Biochemist: What surface does this minibinder cover on its target, a bacterial plasmid stabilization protein?

Target: MTYCFHPAAEAEYLECIAWYESKRPGLGFTYLAEFERVMAVVCESPRRYSVEKGPDVRRIGMKRFPYNVLYRETAGAVQVLAVSHHRRRPQYWLGRL

Starting binder: MKKEEIRELRKRIRADRRIIKELEKKLKESSSESDREMIRLKIERLKEHVRKIEKKLEEVISQ

Here is the predicted structure of the unmutated complex.
């Protein structure tokens, strides 16, 4: 199974990479690698993780960074809806559904 | 204020270019065509992101 981004989620992801890399050389790449590890697990078993908003929006935490990945399964693929910092307002991404 | 914004934008451009360079290295080392295709897409998306930051920087400088 493959994944794609909602455009706003992709913007969040790219800004995070740039921000982390600007703080310490290599940290943005570590963030990118951790995101790919999380997405590999999600794409392997998309229904394993907690439902954030019923019936189909789920949440998985990034182990090394204070972010959650919000996603849903559509037409046999995973759509990333948000890459959300833990301190961000809950469910700010609802307009993306 | 304007000077700090310019400094921050330039810093983000340098950061993205470092990530692109690392991905280009990984592209050369990859033996899987599907992995190479995914890496190329990431590089393309990062290059687009850099172009957006560069345009914003030009606007800030010209004001």
């Amino acid at each position: 199974m493959t994944y794609c981004f909602h455009p706003a989620a992709e913007a969040e992801y790219l800004e995070c990479i740039a921000w982390y890399e600007s703080k310490r050389p290599g940290l943005g790449f570590t963030y990118l690698a951790e995101f790919e590890r999380v997405m590999a697990v999600v794409c392997e078993s998309p229904r394993r993780y907690s439902v954030e908003k019923g019936p189909d929006v789920r949440r998985i935490g990034m182990k090394r960074f204070p972010y959650n990945v919000l996603y849903r399964e559509t037409a046999g693929a995973v759509q990333v809806l948000a890459v959300s910092h833990h301190r961000r307002r809950p469910q700010y991404w609802l307009g993306r559904l | 204020m304007k000077k700090e914004e310019i400094r921050e934008l330039r810093k983000r451009i340098r950061a993205d270019r470092r990530i692109i360079k690392e991905l280009e290295k990984k592209l050369k080392e990859s033996s899987s065509e599907s992995d190479r295709e995914m890496i190329r897409l990431k590089i393309e998306r990062l290059k687009e992101h850099v172009r957006k930051i560069e345009k914003k920087l030009e606007e800030v400088i010209s004001q």

Structural biologist: Its two helices cover a largely helical surface, where the target's hydrophobic L14, I17 and F29 lie among acidic E10, E15, E21 and E36. All structures and outcomes here are computed, not measured.

Biochemist: On the binder's first helix, A15 touches target E21 and S22, while R18 salt-bridges E21 and touches target P25. Is A15Q with R18A predicted to bind better?

Structural biologist: No, worse. No reliable pose emerges; crowding by glutamine or losing the salt bridge could be responsible. The starting design remains our baseline.

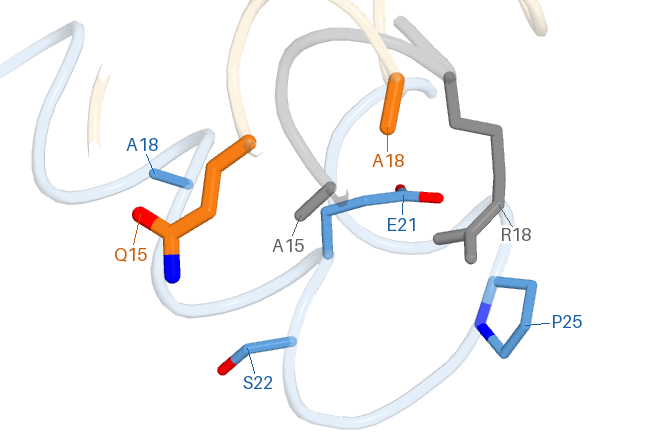
A15Q and R18A near target E21, S22 and P25, with old side chains gray, new ones orange and target residues blue. Only one of the repeated predictions is pictured each time, with dashes for its possible hydrogen bonds; the description keeps to bonds found in a majority of the models.

Biochemist: Binder I19 contacts target I17, E21, G28 and F29. Does I19V outperform the baseline?

Structural biologist: It does, by a large predicted margin, and becomes the baseline. Valine keeps only I17 and E21. Being smaller, it may let the helix settle better.

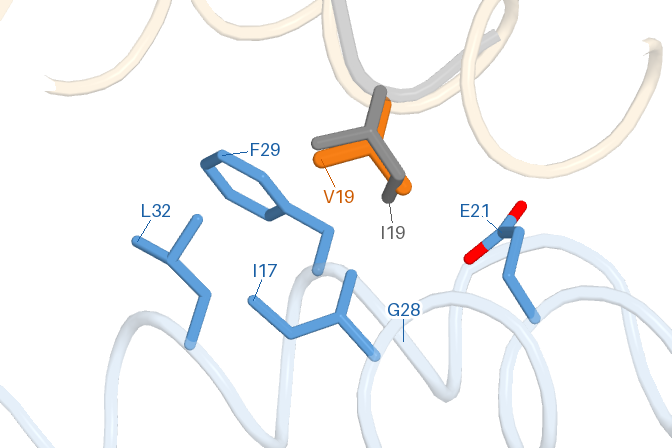
I19V near target I17, E21, G28 and F29.

Biochemist: Binder R18 now also hydrogen-bonds to target E21's backbone; M38, on the second helix, grazes target E36. Does R18S with M38V affect binding?

Structural biologist: Predicted binding weakens sharply, with no dependable placement. Serine cannot form arginine's salt bridge, which probably matters more than the marginal methionine contact.

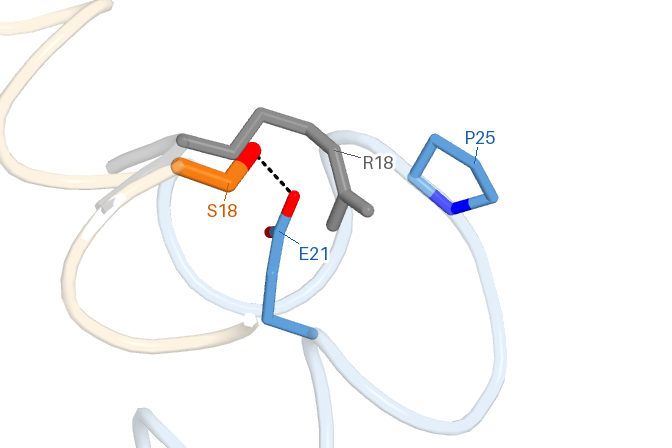
R18S near target E21 and P25.

Biochemist: Binder V19 touches target I17 and E21; second-helix R45 salt-bridges target E10. Does V19A with R45F push affinity up or down?

Structural biologist: Far down, in the prediction, and the pose is uncertain. Alanine may underfill its site, while phenylalanine cannot pair with glutamate.

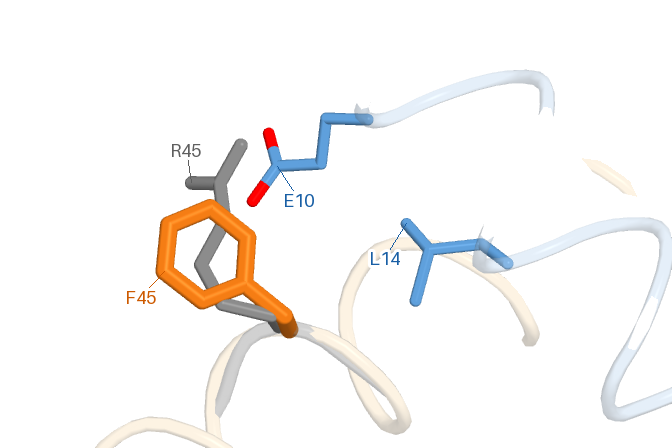
R45F overlaid on the earlier pose, near target E10 and L14.

Biochemist: Binder R18 pairs with target E21, and second-helix K42 with target E36. Is R18H with K42R predicted to be better?

Structural biologist: No, far worse, without a convincing pose. K42R preserves charge, so I suspect the shorter, mostly neutral histidine, though neither substitution is isolated.

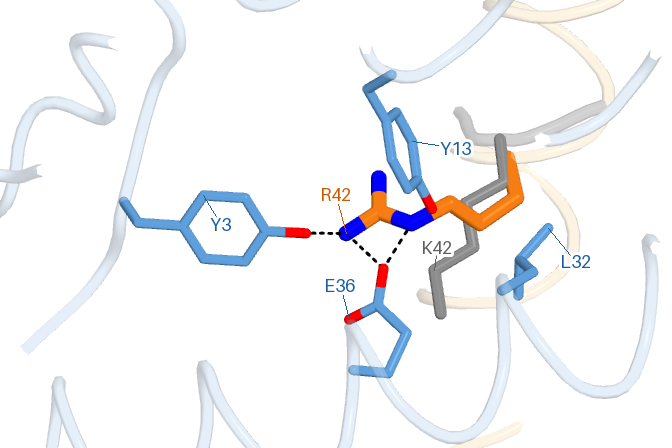
K42R near target Y3, Y13, L32 and E36.

Biochemist: K56, on the binder's second helix, has no stable target contact. Does K56R beat the baseline?

Structural biologist: No, predicted performance is on par, so K56 stays. Arginine keeps the charge and likewise finds no lasting partner.

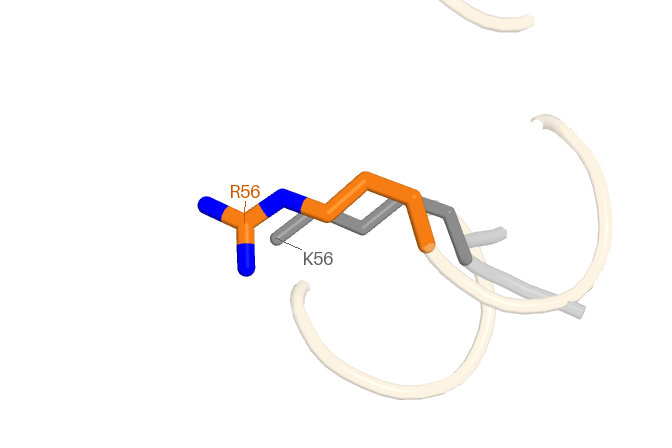
K56R, with no target residue close enough to draw.

Biochemist: First-helix L23 touches target F29 and L32. Second-helix H49 touches target L14 and hydrogen-bonds to target E15. Tell me whether L23E with H49F affects binding.

Structural biologist: Modelled binding weakens greatly, with no clear docking. Glutamate would put charge against hydrophobic residues, and phenylalanine cannot make histidine's hydrogen bond.

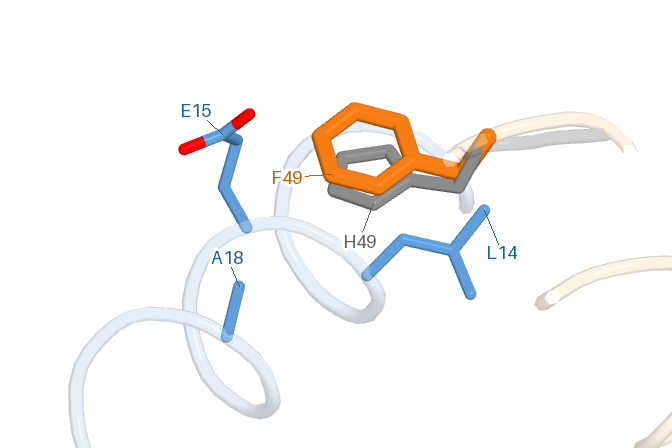
H49F overlaid on the earlier pose, near target L14, E15 and A18.

Biochemist: Binder K26 rests on target F29, and H49 on target L14 and E15. Which way does K26R with H49R move affinity?

Structural biologist: Expected affinity drops steeply, and the pose is unresolved. Arginine may fit poorly in histidine's place despite the nearby acid, but K26R could contribute.

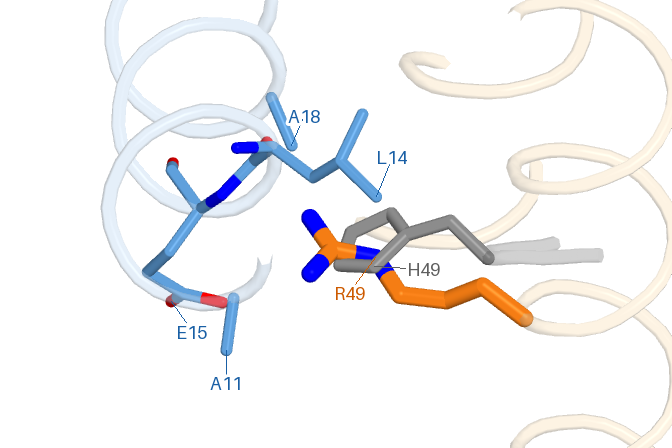
H49R near target A11, L14, E15 and A18.

Biochemist: Binder R18 holds target E21, while L23 meets target F29 and L32. Is R18W with L23F the better predicted binder?

Structural biologist: No, much worse. No trustworthy pose appears. Tryptophan forfeits the salt bridge, and either ring might crowd the interface.

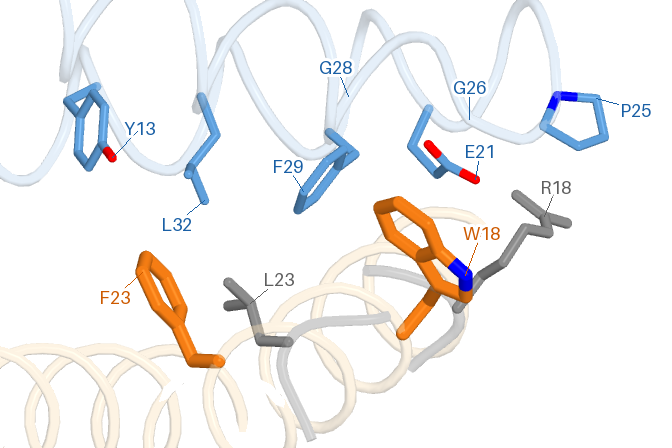
R18W and L23F near target E21, P25, F29 and L32.

Biochemist: L23Q changes that same leucine, and K42E changes the binder's partner for target E36. Do they outperform the baseline?

Structural biologist: They are predicted to underperform badly, with no settled placement. Glutamate probably repels E36, while polar glutamine may suit the hydrophobic patch poorly.

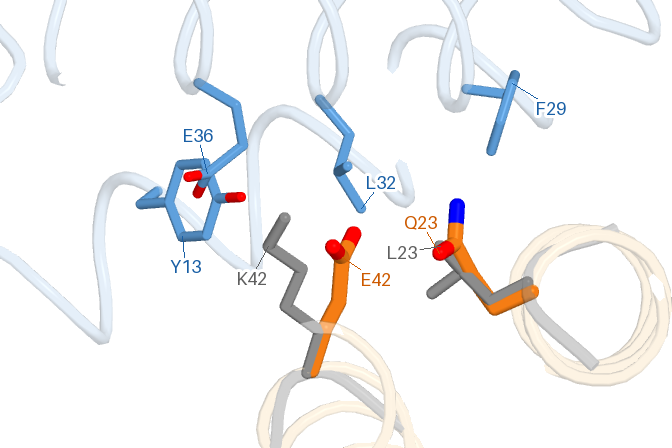
K42E and L23Q overlaid on the earlier pose, near target F29, L32 and E36.

Biochemist: Second-helix L46 lies against target L14, and R18 bridges to target E21. Does R18I with L46E change binding?

Structural biologist: Computed binding is far weaker, and the binder cannot be placed reliably. Losing the bridge and burying an acid beside leucine are both plausible costs.

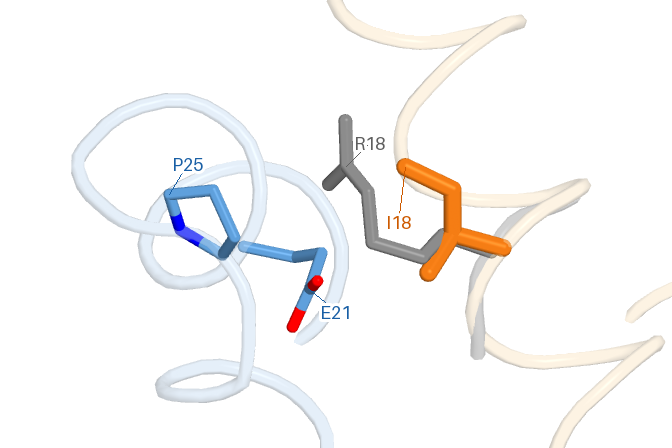
R18I overlaid on the earlier pose, near target E21 and P25.

Biochemist: First-helix E22 touches target F29; second-helix K52 has no steady partner. Up or down for E22Q with K52R?

Structural biologist: Up, by prediction, and both join the baseline. Q22 still touches F29, while R52 brushes target L14. A neutral amide may suit the aromatic ring better, though either substitution could help by making the binder more positive.

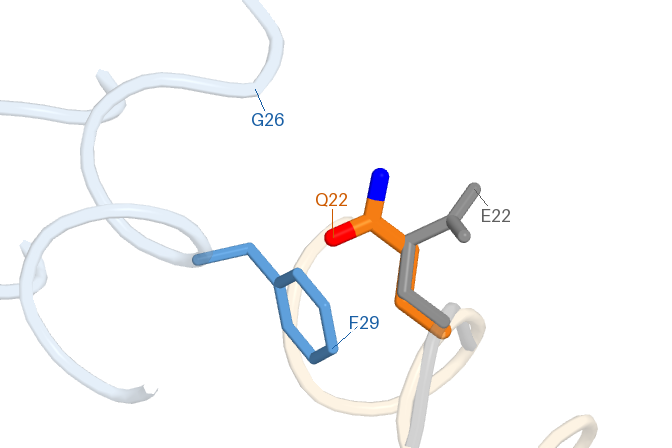
E22Q near target G26 and F29.

Biochemist: First-helix R12 salt-bridges target E15 and touches target A18; binder K42 pairs with target E36. Is R12K with K42F predicted to be better?

Structural biologist: No, far worse, lacking a credible pose. R12K conserves charge, so losing the E36 bridge seems the likelier cause.

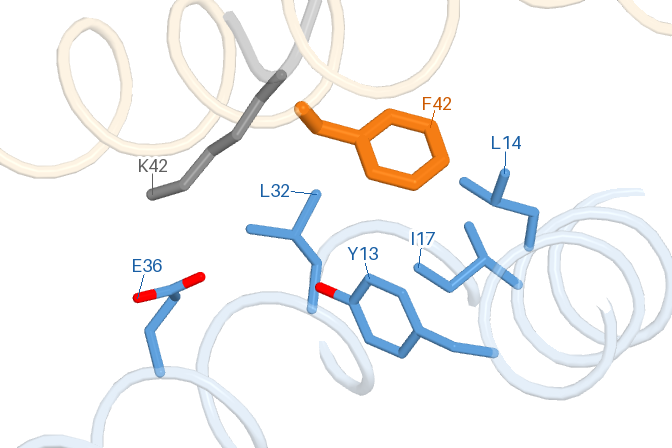
K42F near target Y13, L32 and E36.

Biochemist: Binder R12 meets target E15 and A18, and L46 meets target L14. Does R12K with L46H outperform the baseline?

Structural biologist: Yes, it is predicted to, and both carry forward. K12 retains arginine's contacts. H46 reaches target L14, I17 and L32, and binder R45 gains contacts with target F5 and L14. This broader packing may explain the gain, although the substitutions' contributions cannot be separated.

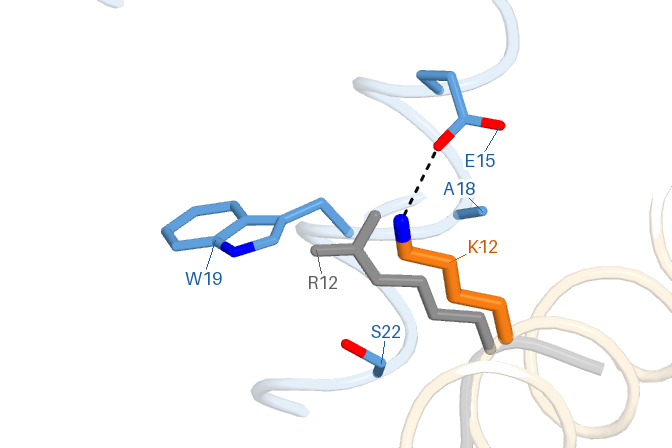
R12K near target E15, A18, W19 and S22.

Biochemist: Binder K12 now bridges to target E15, and Q22 touches target F29. Does K12E with Q22M affect binding?

Structural biologist: Predicted binding weakens greatly. M22 keeps the F29 contact, but E12 loses its partners, plausibly through repulsion by E15. Binder R45 also loses target F5 and L14, and H46 loses target L32.

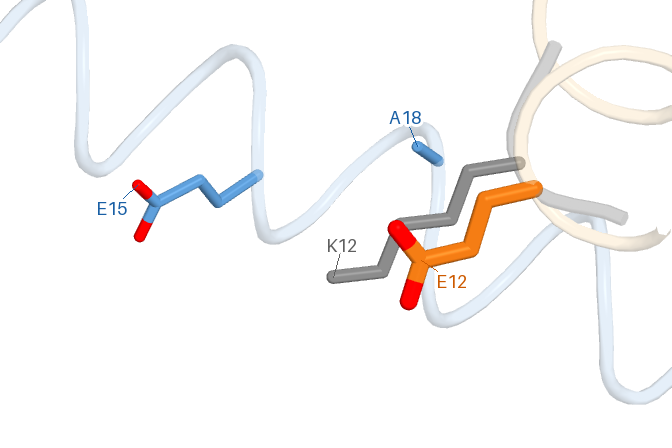
K12E near target E15 and A18.

Biochemist: First-helix D16 skims target I17 and A18; second-helix S62 has no stable contact. Does D16T with S62A raise or lower affinity?

Structural biologist: It raises predicted affinity, so both are kept. T16 just grazes target A18, and A62 finds no partner. Binder K12 gains packing against target E15, while binder K11 loses it with target S22. Removing negative charge near an acidic surface may help, but the contacts offer no clear explanation.

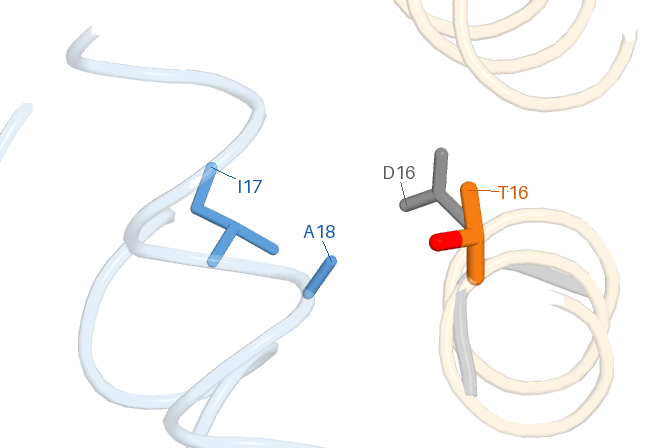
D16T near target I17 and A18.

Biochemist: Which design comes out best overall?

Structural biologist: The one carrying R12K, D16T, I19V, E22Q, L46H, K52R and S62A. It has a confidently modelled interface and is predicted to bind far better than the start.

Final binder: MKKEEIRELRKKIRATRRVIKQLEKKLKESSSESDREMIRLKIERHKEHVRRIEKKLEEVIAQ

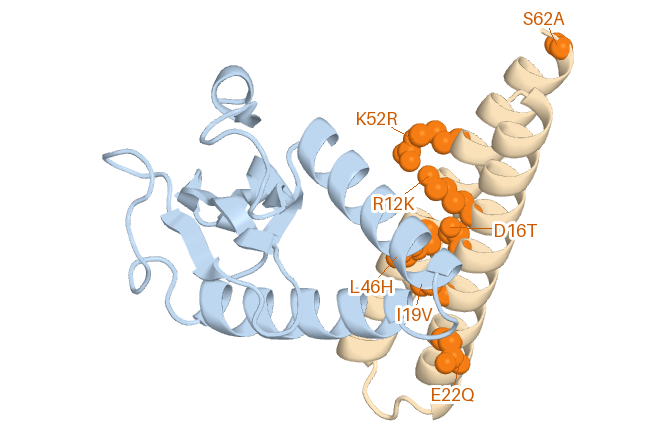
The final complex, with the target pale blue, the binder pale orange and side chains differing from the start as orange spheres.

Biochemist: What does this target want from a binder?

Structural biologist: The predictions favor positive side chains facing its glutamates: binder K12, R18, K42 and R45 pair with target E15, E21, E36 and E10, respectively. Binder H49 adds a hydrogen bond to E15.

Between those anchors, they favor closely fitting side chains. On the binder, that means small A15, valine rather than isoleucine at 19, Q22 and K26 against target F29, leucine at 23 against target F29 and L32, and histidine at 46 across target L14, I17 and L32.

They disfavor replacing binder R18, removing positive charge at 42 or 45, placing acids at 12, 23, 42 or 46, and enlarging H49. Those cautions all come from paired substitutions, so each is an inference; only I19V shows a predicted gain on its own.